Nanobody edits against a Planctomycetota acetolactate synthase

The target is acetolactate synthase from a Planctomycetota bacterium, possibly just one domain of it.

Target sequence: MTMMHTITVVLDAQAATIQRLLGVVRRRGFELMRLDVSRTCSDGLFQARLRVRGSRRAETLIRQIANIVEVQQVALIQAASIRAA

Starting nanobody, numbered sequentially like the target: QVQLVESVGGLVQPGDSLRLSCAASGPTSSISVMAWFRQVPGKEREFVSHIFSDVAADYADSVEGRFTISRDSAKRTVYLQMNTLAPEDTAAYYCAAYRNGKGVYMGPRYADSWGQGTLVTVSS

Structure prediction before any mutation:
């Protein structure tokens, strides 16, 4: 099943860090649909917002992004299919 | 255990604004993400907004530009400012807290704590 995911990442503001982030997305088999990058109010940090499409488990993607040393935090929200228990 | 206490919601008219708050107490130092969800009876709970690292916020497409999430670190409180409210925003709003390292999967099943929910009704 192919799904759309929204990912928010806070990372060090260096050009190679964005390339490394996108490399992980590609290697994990996700298609990048949208990328927005902006400076945060904190010096030296970017906020990146990604929309990605894929059929693989998003949990493995989030773990790989979290393993990037320049990434401070990452949050992944699976699109729209949230059920109350 | 972290406890989350939401403010009282309300009944408002279309176009009105409303501000919700969610106060966290207990062992709050390990909370990495605070989020808002909403639920219409008979439907799935849906993501509204989250904030982490004090500097990063994101929003569901349906509320972006109208809602703003913020945090008061001194009070350990997160806020949801809801502007230009419409009948489709009518729902029970829930605050959620997520612990765990720097990678957070934001499904409702993974939340460590939930508020009890607060009803926001926008009349038609």
């Amino acid at each position: 099943m192919t799904m759309m995911h929204t990912i928010t990442v806070v990372l060090d503001a260096q050009a190679a860090t964005i390339q490394r982030l996108l490399g992980v997305v590609r290697r994990r088999g996700f298609e990048l649909m949208r990328l927005d990058v902006s400076r945060t109010c904190s010096d030296g940090l970017f906020q990146a917002r990604l929309r990605v499409r894929g059929s693989r488990r998003a949990e493995t993607l989030i773990r790989q992004i979290a393993n990037i040393v320049e990434v401070q935090q990452v949050a992944l929200i699976q699109a729209a299919s949230i059920r109350a228990a | 255990q972290v406890q989350l206490v939401e403010s009282v919601g309300g009944l408002v008219q279309p176009g009105d604004s409303l501000r919700l708050s969610c106060a966290a107490s207990g062992p709050t130092s390990s909370i990495s993400v605070m989020a808002w969800f909403r639920q219409v009876p008979g439907k799935e709970r849906e993501f509204v907004s989250h904030i982490f690292s004090d500097v990063a916020a994101d929003y569901a497409d349906s509320v972006e530009g109208r809602f703003t999430i913020s945090r008061d670190s001194a009070k350990r409180t997160v806020y949801l400012q809801m502007n230009t409210l419409a009948p489709e925003d009518t729902a029970a709003y829930y605050c959620a807290a997520y612990r765990n390292g720097k990678g957070v999967y934001m499904g409702p099943r993974y939340a460590d704590s939930w508020g009890q929910g607060t009803l926001v009704t926008v009349s038609s």

All structures and binding effects here are computed predictions, not experimental measurements.

1. Phe52→Glu/Asp58→Tyr/Tyr105→Pro/Met106→Ser. In the starting nanobody, our current lead, Phe52 rests on the target's Thr8, Val10, Gln73 and Ala75, and Asp58 bonds to target Thr8 and Arg49. Tyr105 and Met106 cover target Glu59 and Ala75 through Gln78. The modelled interaction gets much weaker, with no reliable pose. Losing nonpolar surface and a salt bridge together could explain it.

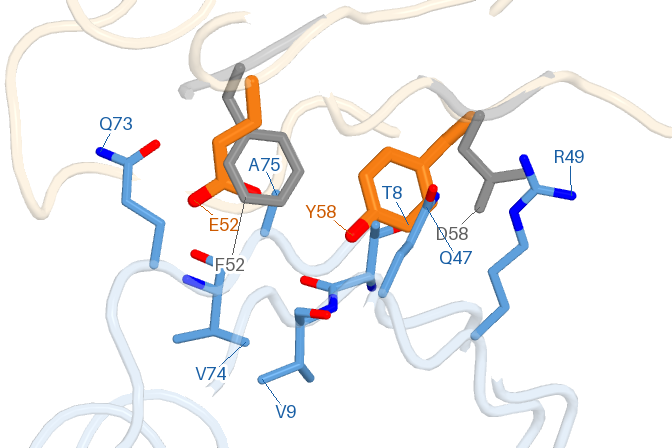
Asp58→Tyr and Phe52→Glu overlaid on the earlier pose near target Thr8, Arg49 and Gln73, with old side chains gray, new ones orange and target residues blue. Here and below, any dashes link polar atoms that lie close in one sampled model; the text counts only contacts that most of the models share.

2. Phe52→Leu/Val55→Ala/Ala57→Ser/Tyr105→His. Besides the Phe52 and Tyr105 contacts, this involves Val55, against target Val10, Thr40 and Cys41, and Ala57, whose backbone bonds to target Gln47. The modelled interaction hardly changes. Leu52 keeps only Gln73 and Ala55 loses contact, while Ser57 retains the backbone bond and His105 lies on target Glu59, Ile62 and Leu76. These positions seem to tolerate some trimming.

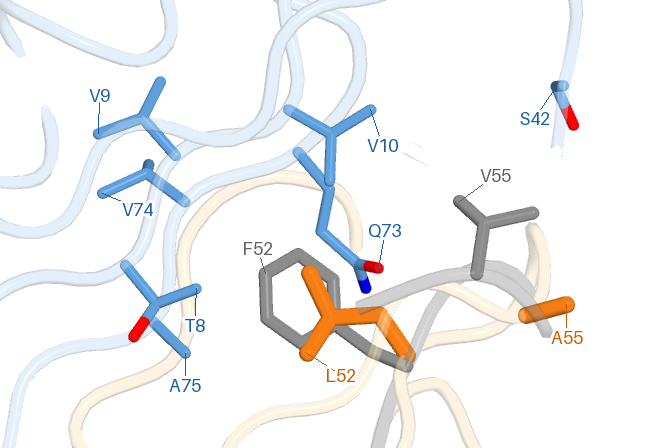
Phe52→Leu and Val55→Ala near target Thr8, Val10 and Gln73.

3. Ser32→Ile/Lys102→Arg/Val104→Met. Ser32 grazes target Gln73. Lys102 hydrogen-bonds to the target backbone at Ala66, Ile68 and Val71, and Val104 pairs backbone to backbone with target Val74 and Leu76. The result is a weaker modelled interaction and an uncertain pose. Arginine keeps the charge, but its broad, flat tip may not fit among the carbonyls that surround lysine's amine. The other edits could also contribute.

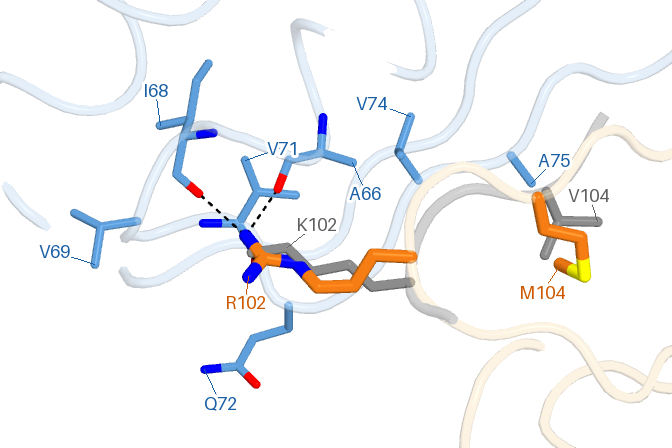
Lys102→Arg and Val104→Met near target Ala66, Ile68, Val71 and Val74.

4. Asp58→Asn/Lys102→Arg/Val104→Pro. The old residues supply the salt bridge to target Arg49, the bonds around target Ile68 and the pairing with the target's Val74–Leu76 strand. The modelled interaction weakens, and no dependable pose emerges. Each edit plausibly disturbs a polar anchor, so their effects can't be separated.

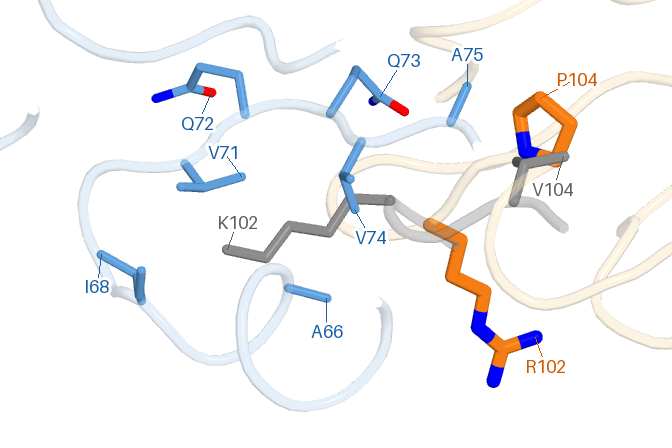
Lys102→Arg and Val104→Pro near target Ala66, Val71 and Val74.

5. Tyr105→Met. The tyrosine sits against target Glu59, Leu76 and Gln78 and hydrogen-bonds to Gln78. With methionine, the modelled interaction is about as strong as before. It gives up Gln78 but touches target Glu59, Ile62 and Leu76, suggesting that neither the ring nor its hydroxyl is essential.

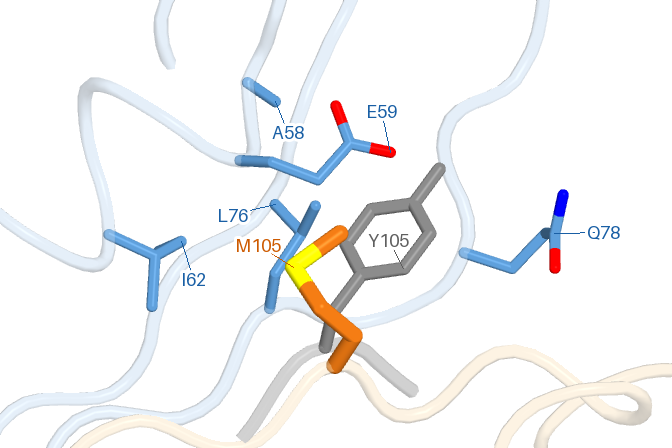
Tyr105→Met near target Glu59, Ile62, Leu76 and Gln78.

6. Val55→Leu/Ala56→Leu/Gly101→Ala/Pro108→Leu. Val55 touches the target's Val10 patch, Ala56 meets target Gln47, Gly101 brushes target Gln73, and Pro108 has no lasting contact. There is no real change in the modelled interaction. Leu56 now reaches Val10 while the other new residues sit clear of the target, so the extra bulk apparently just trades contacts.

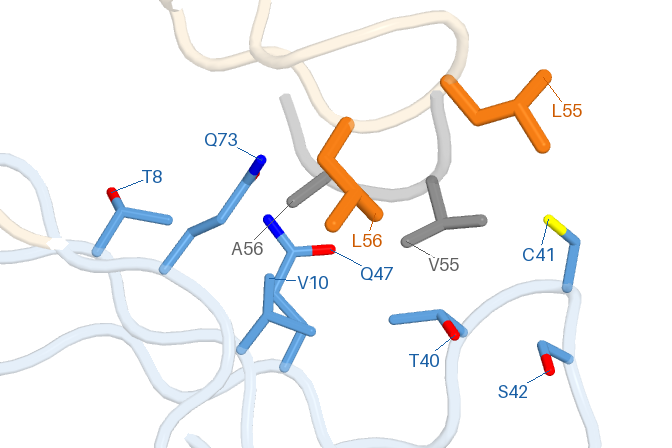
Val55→Leu and Ala56→Leu near target Val10, Cys41 and Gln47.

7. Tyr105→Gln. This again replaces the ring lying across target Glu59, Leu76 and Gln78. The modelled interaction holds level. Gln105 hydrogen-bonds to Glu59 and still leans on Leu76. The site seems open enough to accept polar and nonpolar side chains alike.

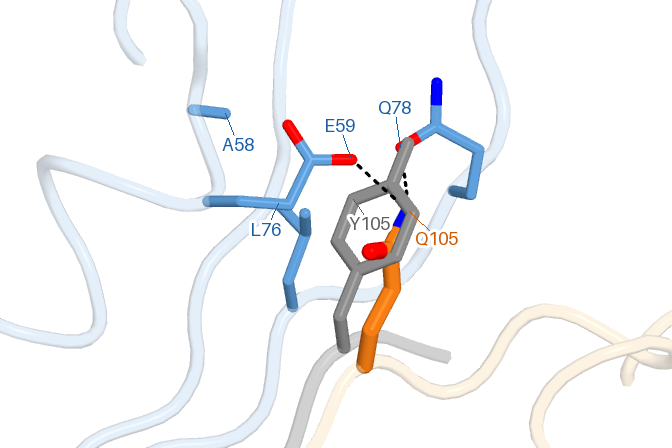
Tyr105→Gln near target Glu59, Leu76 and Gln78.

8. Ser32→Lys. The serine only skims target Gln73. The modelled interaction stays essentially the same. Lys32 finds no stable partner, probably leaving its charge in solvent.

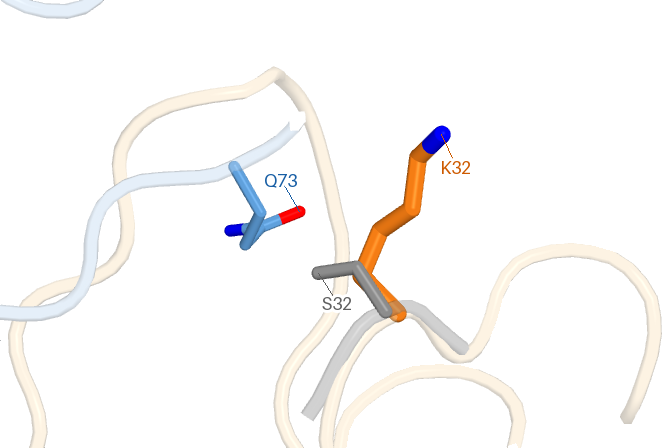
Ser32→Lys near target Gln73.

9. Ser32→Gln/Lys102→Met/Val104→Ile. Ser32 is peripheral, Lys102 bonds to the target backbone at Ala66, Ile68 and Val71, and Val104 pairs with the target strand. Here the modelled interaction gets weaker, leaving the pose unresolved. Methionine has no amine to donate those bonds, making it the likeliest cause, though it isn't tested alone.

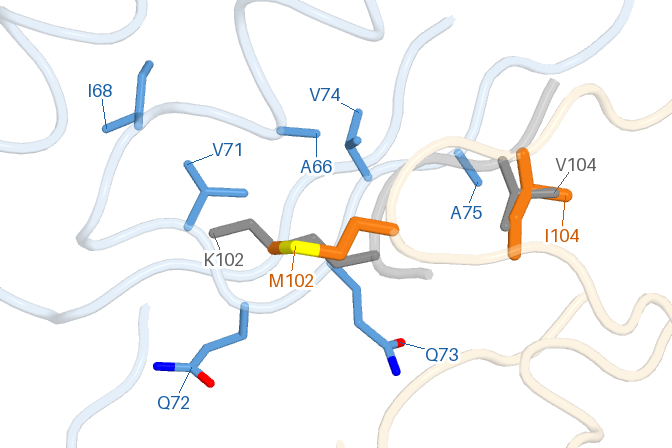
Lys102→Met and Val104→Ile near target Ala66, Ile68, Val71 and Val74.

10. Val104→Pro. Valine's backbone hydrogen-bonds with target Val74 and Leu76. This single edit makes the modelled interaction much weaker, with no trustworthy pose. Proline lacks a backbone NH and restricts the chain's shape, so it probably breaks the strand pairing. Why design 4, which includes it, suffers less is unclear.

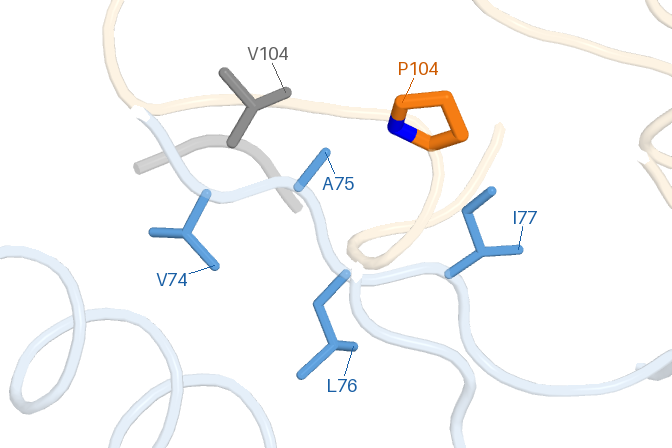
Val104→Pro overlaid on the earlier pose beside target Val74 and Leu76.

11. His50→Arg/Lys102→Phe/Gly103→Asp/Pro108→Leu. His50 touches target Ala75, Lys102 holds the target backbone around Ile68, Gly103 lies just off target Ile62, Ala66 and Val74, and Pro108 is free. The modelled interaction weakens sharply and no convincing pose remains. Likely reasons are the missing lysine amine and new charges beside nonpolar surface.

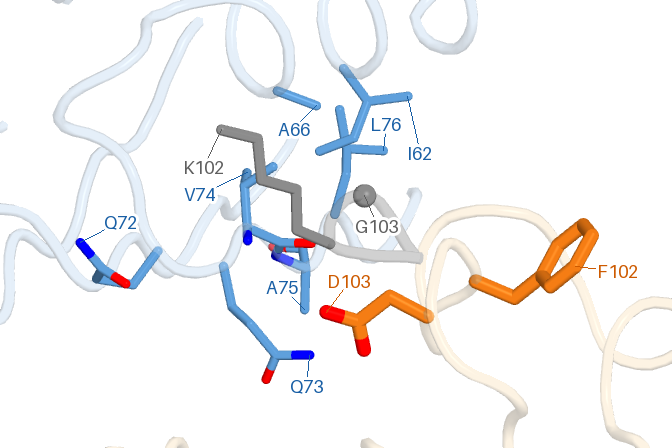
Lys102→Phe and Gly103→Asp overlaid on the earlier pose near target Ile62, Ala66 and Val74.

12. Ser32→Gly/His50→Arg/Gly101→Ser. Ser32 and Gly101 graze target Gln73, and His50 rests on target Ala75. A much weaker modelled interaction follows, without a settled pose. Positions 32 and 101 tolerated edits earlier, so suspicion falls on Arg50, shared with design 11. It may be too long for this spot, and the target's Arg49 could repel it.

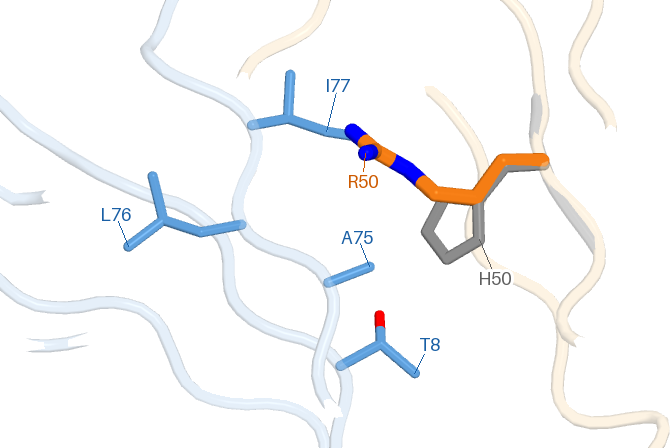
His50→Arg overlaid on the earlier pose near target Thr8, Ala75 and Ile77.

13. Phe52→Tyr/Gly101→Ala/Val104→Ile/Met106→Val. Phe52 covers target Thr8, Val10, Gln73 and Ala75, and Gly101 brushes Gln73. Val104 and Met106 pair with the target strand, with Met106 also lying over Ala75 to Ile77. The modelled interaction gets much stronger, and this becomes the current lead. Tyr52 adds a hydrogen bond to target Gln72, Ile104 reaches Ala75, and Val106 extends the backbone pairing to target Gln78. Ala101 still only brushes Gln73. Beta-branched residues favor strand geometry, which may help, but no edit is isolated.

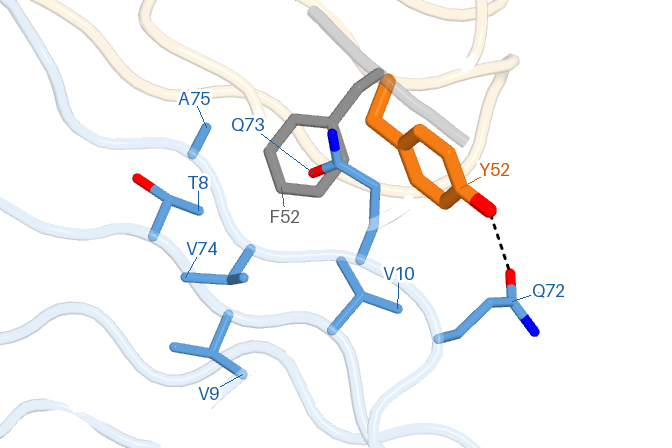
Phe52→Tyr near target Val10, Gln72 and Gln73.

14. Val33→Thr. In the current lead, this valine makes only glancing contact with target Gln73. The modelled interaction strengthens, and the edit is carried forward. Thr33 hydrogen-bonds to Gln73, which also gains a bond from binder Ser32 and contact with binder Ile104. Threonine keeps valine's shape while offering the amide a hydroxyl, which probably outweighs some packing lost elsewhere.

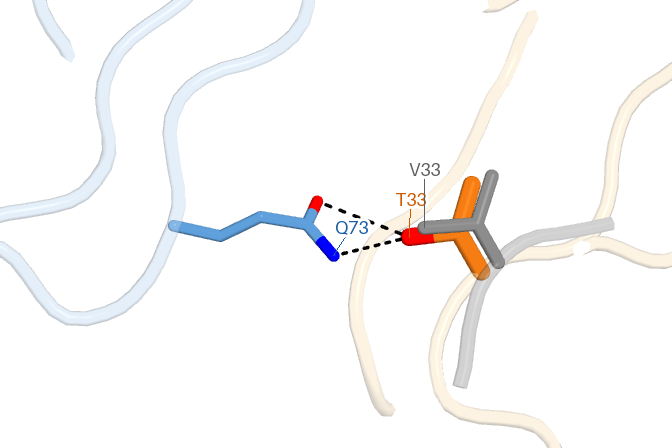
Val33→Thr beside target Gln73.

15. Thr28→Ile/Tyr98→Phe/Gly107→Asn. Thr28 and Tyr98 have no lasting target contact, and Gly107 just reaches target Gln78. These edits give a stronger modelled interaction and become part of the current lead. Asn107 and binder Pro108 now rest against Gln78, and binder His50 regains contact with target Ile77. Asn107 is the most direct explanation, although Ile28 and Phe98 could act indirectly through loop shape.

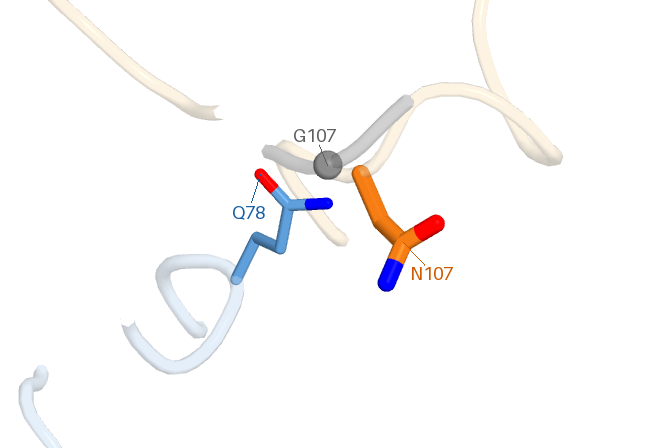
Gly107→Asn beside target Gln78.

16. His50→Glu/Ala101→Thr/Gly103→Phe/Tyr105→Ile. His50 now touches target Thr8 and Ile77, and Tyr105 covers target Glu59, Ile62 and Leu76. Ala101 skims target Gln73, and Gly103 skims target Ile62, Ala66 and Val74. Compared with the current lead, the modelled interaction is weaker. Phe103 gains the target helix at Ile62, Arg63 and Ala66, but Glu50 loses Thr8, Ile105 trades Glu59 and Ile62 for Gln78, and binder Pro108 leaves Gln78. Partly burying Glu50 or crowding the helix might outweigh the new packing.

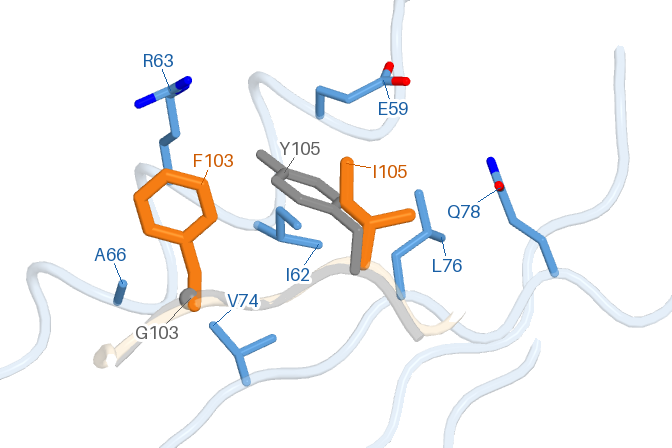
Tyr105→Ile and Gly103→Phe near target Ile62, Arg63, Ala66 and Leu76.

17. Tyr52→Leu/Asp58→Asn/Pro108→Arg. Tyr52 hydrogen-bonds to target Gln72, Asp58 forms a salt bridge with target Arg49, and Pro108 lies against target Gln78. The modelled interaction becomes far weaker. Leu52 touches more of the target but cannot bond to Gln72, Asn58 keeps its bond to target Thr8 without the salt bridge, and Arg108 scarcely reaches Gln78. Binder Thr33 and Ala57 also lose their bonds to target Gln73 and Gln47. Added packing apparently can't replace these polar links.

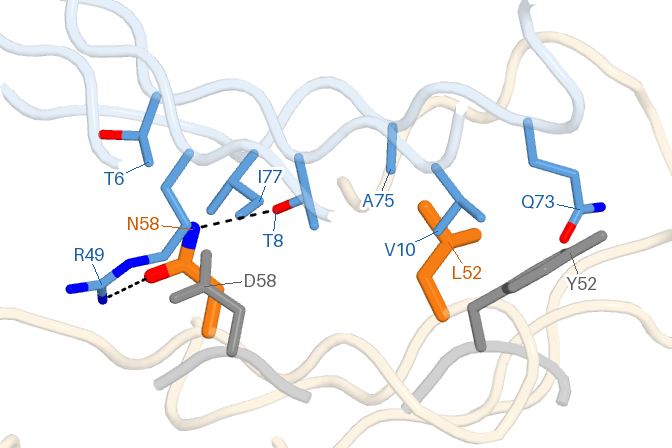
Tyr52→Leu and Asp58→Asn near target Thr8, Val10, Arg49 and Gln73.

The best overall is design 15, which includes the edits from designs 13 and 14. Its pose is confidently predicted, and its modelled interaction is much stronger than the starting nanobody's.

Final sequence: QVQLVESVGGLVQPGDSLRLSCAASGPISSISTMAWFRQVPGKEREFVSHIYSDVAADYADSVEGRFTISRDSAKRTVYLQMNTLAPEDTAAYYCAAFRNAKGIYVNPRYADSWGQGTLVTVSS

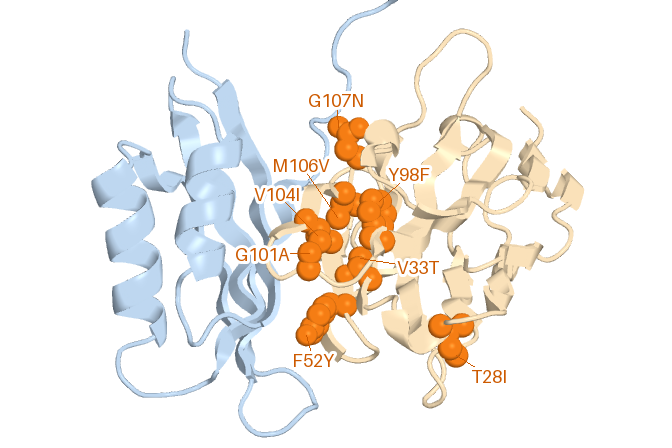
The final complex, with the target pale blue, the binder pale orange and side chains that differ from the start as orange spheres.

The predictions favor a binder whose CDR3 pairs with the target strand from Val74 to Gln78, using beta-branched Ile104 and Val106, with Asn107 and Pro108 against Gln78. They favor keeping Lys102 to bond with the target backbone at Ala66, Ile68 and Val71, and Asp58 opposite target Arg49. Binder Glu64 and Asp61 add salt bridges to target Arg49 and Arg51, though neither was varied. Target Gln72 and Gln73 suit hydroxyls, supplied by binder Tyr52, Thr33 and Ser32. Binder positions 55 and 105 look forgiving.

The clearest thing to avoid is proline at binder position 104. Replacing Lys102 or Asp58, putting a charge at 50, or enlarging Gly103 also accompanied weaker modelled interactions every time, though always alongside other edits.